# Fitting a minibinder to a methyltransferase surface

A binder at this site has to cover greasy side chains while accommodating the acidic and basic residues around them. The target is a type 11 methyltransferase from Verrucomicrobiota, possibly a single domain of it. All structures and shifts in binding here are computed, not measured.

Target: MATTTKKSTAEKKQASFKGPVLRSEAFARAQSKAKLRVVGPGGLRSLFEEAAKKAAVIPRHRLKENWLYLQTMLRLIGAHERREYRQVSEEDLLWIVTALNYLIDPVDLIPDMAPLVGFVDDAIVVEFVVEKTRKTLEDFMIWETVGVGKIK

Starting binder: VDVDEILERAENIKDDKEAIELLKELQEVLKSEKLSRIEMLMLMNTIANISSYIKYKVKRKNAKYMIKKLDKIQDRLIRRFERERRREE

Structure prediction before any mutation:
């Protein structure tokens, strides 16, 4: 039986928490509230404002490549709220909103006041949602890049 | 040239000289055959930051030159990214 090089120790630790985080009450709550955020008046605007503040305190190295995707989620929600970008399925929009709901939820499995061990659950949720919505986020980045560079 | 450094500099462009240097560096980086998917996304974000600088801060005398250069870089990057994404699917 052939073996391959395993992932780093840090990646194995994050992977071991993935199941518990995705089965958590906090994740279920974030998911169940996503539709209300999308349809409620000012829901996406307040989500954007609250999530942007929380994202700013997450150490960039905790998210690695997903840091870029998280920033993209924020910009997509803002553009969607302003009715500037509507080329996203309801399913993917709800996943993006779920991730952002999780970030702003004050009831975490690992309190944000413990920065040495904090943000592991946030990183797991962001990574999971990126896996669900990668094409949508990348399509938005292309749209955003072309639109800002060419449209006056 | 480190793509992470380019992105970081683009997040706080100080003047037209730095913006023009970033455009030249982007053009050079796109000649490399060893750009990862994430590096290409970082370059898209860099383009967006330079575009914002052109829109709000650039001196009028430099705007046409920079817009022309940015358009070429953008087209090349997007075509490359789409080709790589399609190949990975």

The 89-residue binder meets the target mainly through its helices 3 and 4. Each design is compared with the parent, the best design so far.

## A48Y, S51K, Q74R

Would A48Y, S51K and Q74R be expected to raise or lower binding?

Result: Raise it, most likely, and all three carry forward. In helix 3, Ala48 only grazes target Val148, whereas Tyr48 also reaches Arg75 and Glu144. Lys51 trades contact with Val148 for Gly149 and a hydrogen bond to the Thr145 backbone. In helix 4, Arg74 adds Val146 to its Thr145 contact. Longer side chains may cover more surface, but no single change can be credited.

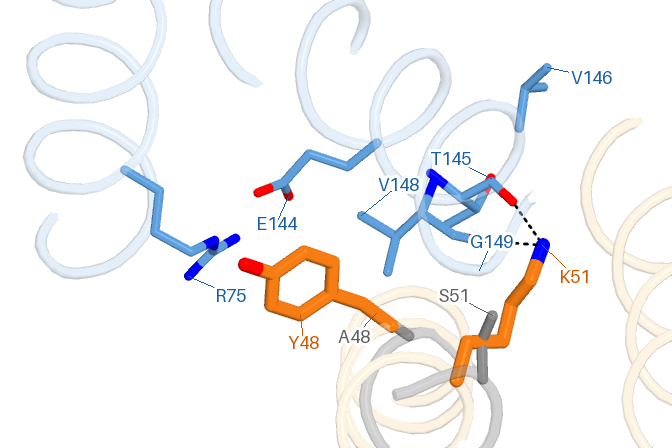
S51K and A48Y (old side chains gray, new orange) with target Arg75, Glu144, Thr145 and Val148 (blue). Here and below, any dashes link polar atoms that lie close in one sampled model; a bond that most other predictions lack is treated as absent in the text.

## E11K, Y48N, F81R

Could E11K, Y48N and F81R weaken the predicted interaction?

Result: Yes, severely; no reliable complex emerges. The changes remove helix 1's salt bridge to target Arg60, the ring at 48, and Phe81's packing against target Glu138 and Ile142. Any of these losses could matter.

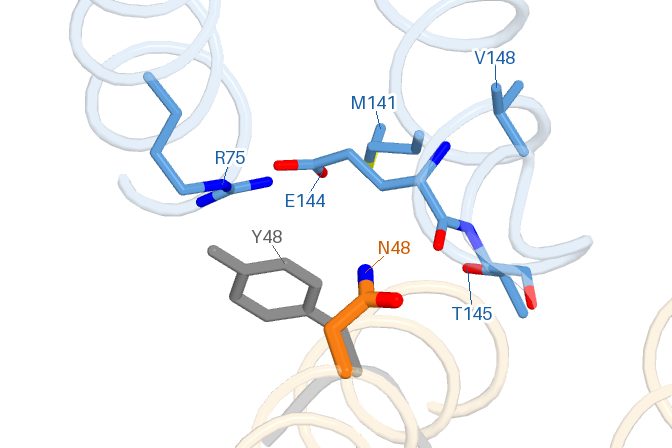
Y48N with target Arg75, Glu144 and Val148.

## I78T

Is the I78T variant predicted to bind more strongly?

Result: Yes, and it becomes the parent. In helix 4, the smaller, more polar Thr78 rests on target Ile142 just as isoleucine does, while binder Ile67 loses target Ile151. The contacts do not explain the gain.

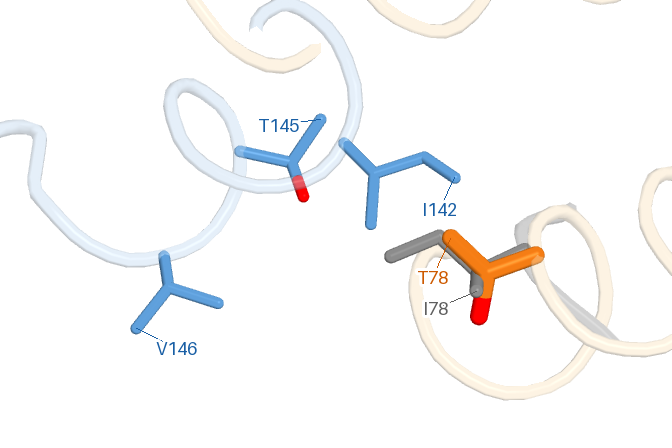
I78T with target Ile142, Thr145 and Val146.

## Y48R

Is Y48R worth making?

Result: Not for binding; little difference is expected, so Tyr48 stays. Tyrosine lies against target Glu144. Arginine forms a salt bridge with it but also approaches the target's positive Arg75, so attraction and repulsion may cancel.

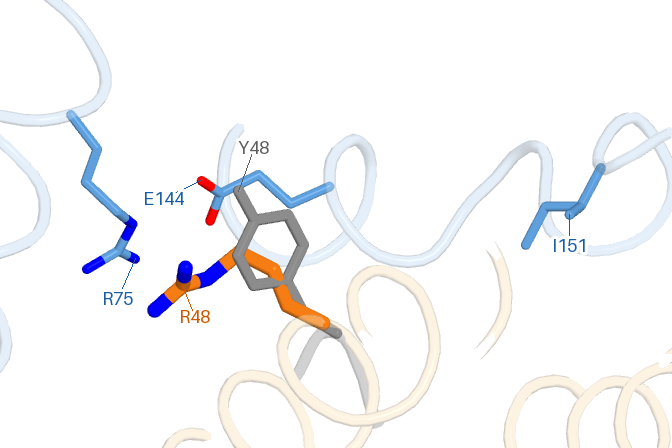
Y48R with target Arg75 and Glu144.

## M44Q, Y48N, Y56W

Would M44Q, Y48N and Y56W be expected to raise or lower binding?

Result: Lower it sharply, with no dependable binding arrangement found. All lie in helix 3. The parent's Met44 covers target Met141, Ile142 and Thr145, a patch probably ill suited to polar glutamine, while Tyr56 has no lasting contact. Asn48 features in a second collapse, suggestive but not conclusive.

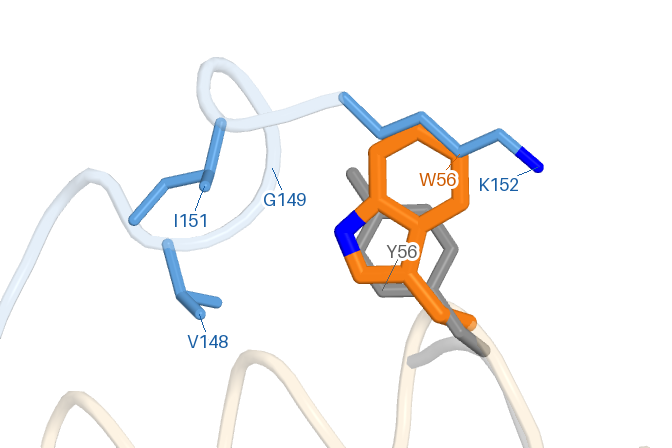
Y56W, laid onto the parent's pose, with target Val148, Gly149 and Ile151.

## L41F

Could L41F weaken the predicted interaction?

Result: Unlikely; it should stay similar, and Leu41 is kept. This helix 3 leucine touches target Tyr69, Glu138 and Met141, and phenylalanine adds Leu68 and Thr72. The ring apparently fits without offering an advantage.

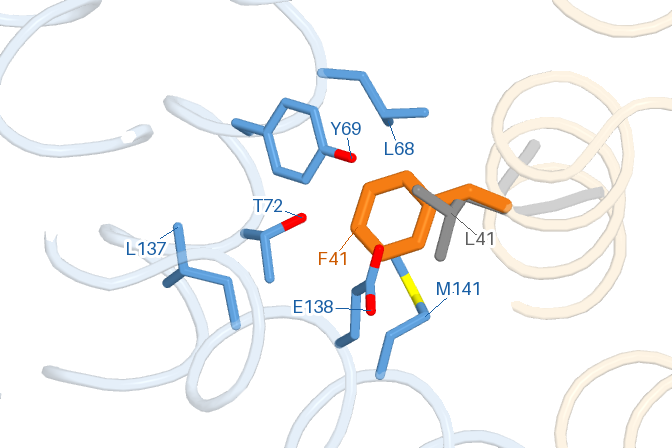
L41F with target Leu68, Tyr69, Thr72 and Met141.

## E33Q

Is the E33Q variant predicted to bind more strongly?

Result: No, about equally well, so the parent stands. Neither side chain at this loop position holds on to the target. Binder Lys51, Ile54 and Lys55 pick up target Ile151, without evident benefit.

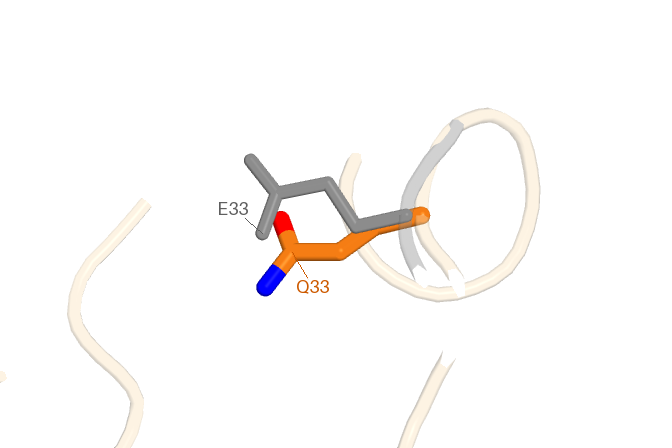
E33Q, with no target residue near enough to draw.

## K51R, R74Q, F81A

Are K51R, R74Q and F81A worth making?

Result: Probably not; binding is predicted to fall steeply. Arg51 loses lysine's hydrogen bond to the target's Thr145 backbone. Gln74 still bonds to Thr145 but gives up Val146, and Ala81 leaves Glu138 and Ile142 behind. The losses may add up.

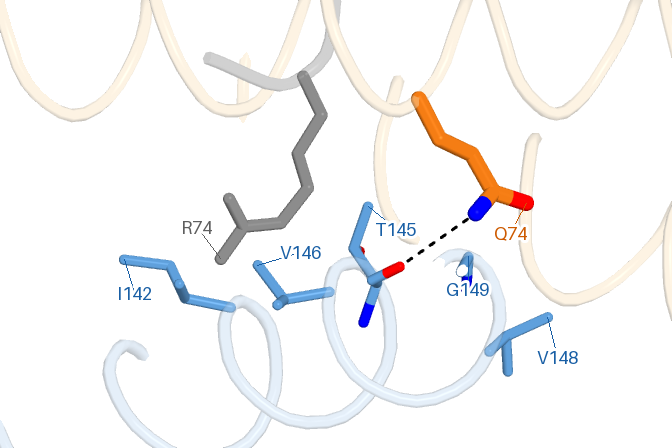
R74Q with target Thr145 and Val146.

## R37F, M44Q, Y48F

Would R37F, M44Q and Y48F be expected to raise or lower binding?

Result: Lower it, most likely, and the binder docks differently. In helix 3, Phe37 exchanges a salt bridge with target Glu138 for contact with Thr145. Gln44 abandons the hydrophobic patch for Glu144, while binder Phe48 moves from Glu144 to the target's Phe48, Leu74 and Arg75. The rearrangement obscures each change's share.

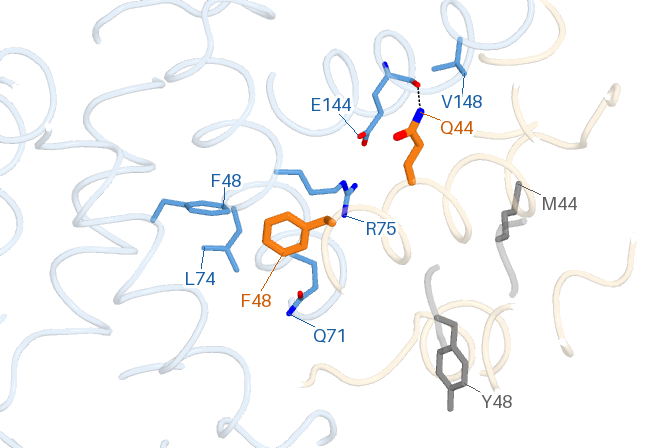
Y48F and M44Q, with the old binder laid onto the new pose, beside target Phe48, Leu74, Arg75 and Glu144.

## K55E

Could K55E weaken the predicted interaction?

Result: Yes, it likely does. In helix 3, Lys55 skims target Gly149 and Glu55 skims Ile151. Such faint contacts explain little, though a negative charge may be unwelcome near the target's acidic residues.

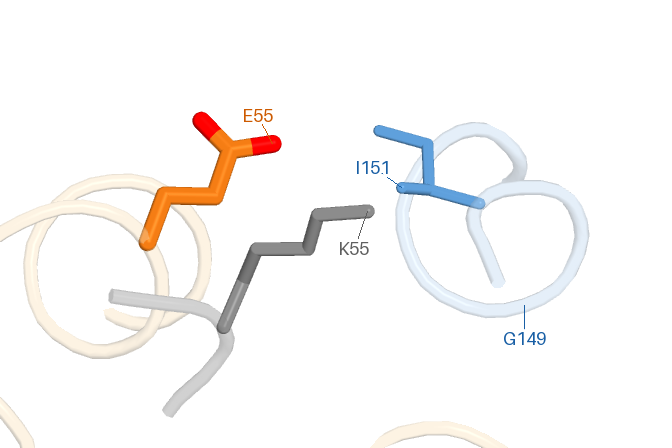
K55E with target Gly149 and Ile151.

## I38L

Is the I38L variant predicted to bind more strongly?

Result: No, about the same, so Ile38 remains. Both isomers lean on target Glu65 from helix 3, suggesting that the branch point matters little.

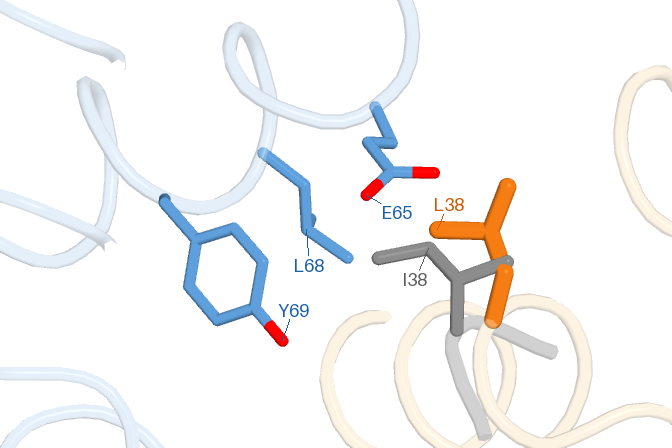
I38L with target Glu65, Leu68 and Tyr69.

## D4E, M42F, K55R

Are D4E, M42F and K55R worth making?

Result: Probably not; a large drop in binding is predicted. Glu4 keeps helix 1's salt bridge to target Arg60, and Arg55 loses a faint touch on Gly149. In helix 3, where Met42 brushes target Leu68, Phe42 presses on Leu68 and Met141. The binder shifts, perhaps pushed by that ring, pulling its Leu41 off Tyr69 and its Met44 off Ile142 and Thr145.

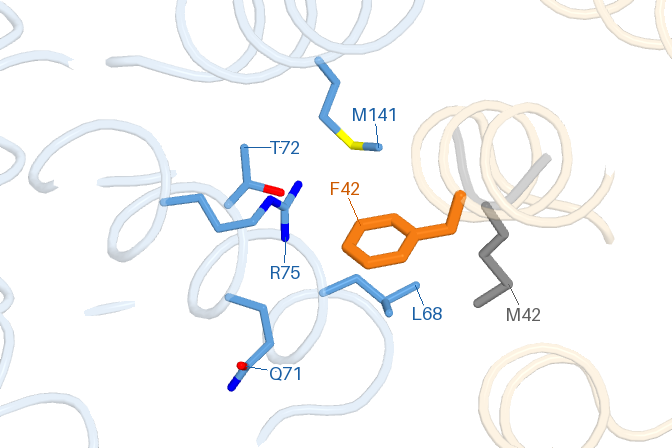
M42F with target Leu68 and Met141.

## S52V, Y56W, R74H

Would S52V, Y56W and R74H be expected to raise or lower binding?

Result: Raise it, most likely, making this the parent. His74 stays against target Thr145 and gives up Val146, its hydrogen bond moving from Thr145 to the Ile142 backbone. In helix 3, Val52 just reaches target Val148, unlike serine, and position 56 remains unengaged. Binder Tyr48 gains Thr145 and Val148. The fit may be snugger, but the credit cannot be divided.

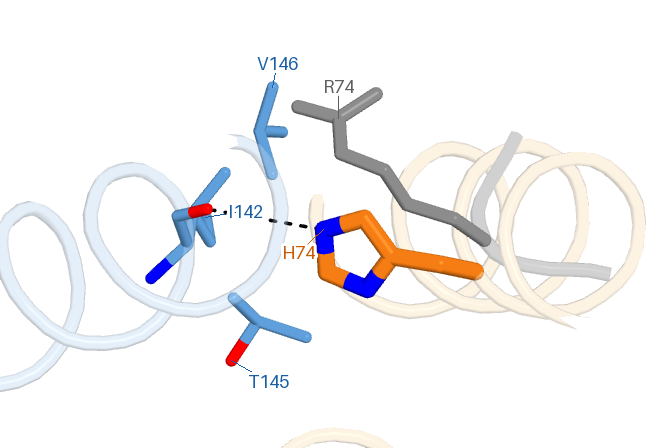
R74H with target Ile142, Thr145 and Val146.

## V1M, M44L, L70Y

Could V1M, M44L and L70Y weaken the predicted interaction?

Result: Yes, greatly. Positions 1, at the chain's start, and 70, in helix 4, make no steady contact either way. Leu44 hardly reaches target Met141, Ile142 and Thr145, which methionine covers, making its shorter reach the likeliest cause.

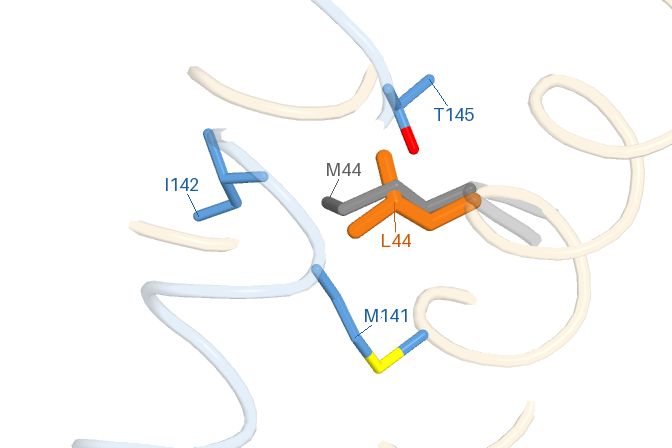
M44L with target Met141, Ile142 and Thr145.

## I67A

Is the I67A variant predicted to bind more strongly?

Result: No, far more weakly. In helix 4, Ile67 sits against target Gly149, whereas alanine merely grazes Val148. Binder Met44 and Tyr48 also lose Thr145, and Leu41 loses Glu138, so isoleucine's bulk may brace the wider interface.

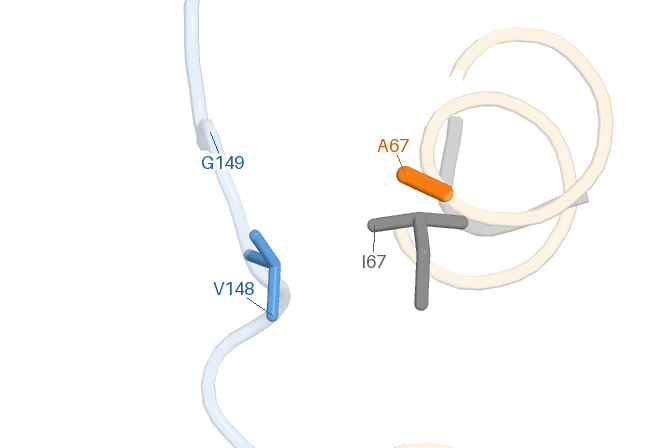
I67A with target Val148 and Gly149.

## The best design

The best design carries A48Y, S51K, S52V, Y56W, Q74H and I78T. It is predicted to bind far better than the start, with a confidently modelled interface.

Final binder: VDVDEILERAENIKDDKEAIELLKELQEVLKSEKLSRIEMLMLMNTIYNIKVYIKWKVKRKNAKYMIKKLDKIHDRLTRRFERERRREE

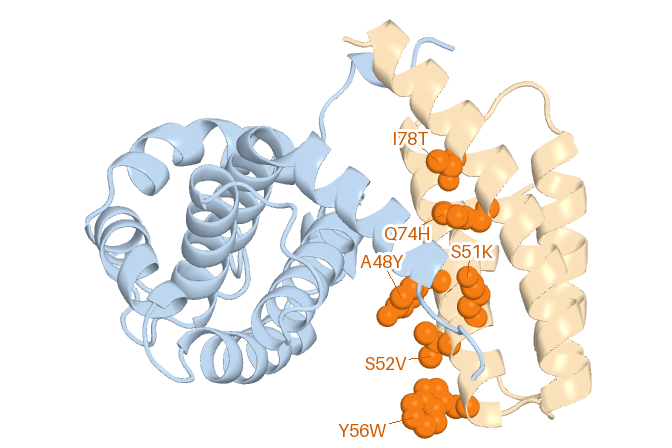
The final complex, target pale blue and binder pale orange, with side chains that differ from the start as orange spheres.

## What this target wants

The predictions favor hydrophobic cover for target Met141, Ile142 and Thr145, centred on the binder's long, flexible Met44 and flanked by Leu41 (or phenylalanine), Ile47 and Phe81. Binder position 48 suits a large residue, tyrosine or arginine, and 78 prefers threonine to isoleucine. Lys51 and His74 hydrogen-bond to the target's backbone, while Ile67 supplies bulk at its Gly149. Around the edge, binder Glu11 pairs with target Arg60, Arg37 with Glu138, and Arg85 with Glu138 and Asp139.

The clearest changes to avoid are alanine at 67 and glutamate at 55. Replacing Met44 or Phe81, or introducing Asn48 or Phe42, also looks risky, though these are tested only alongside other changes.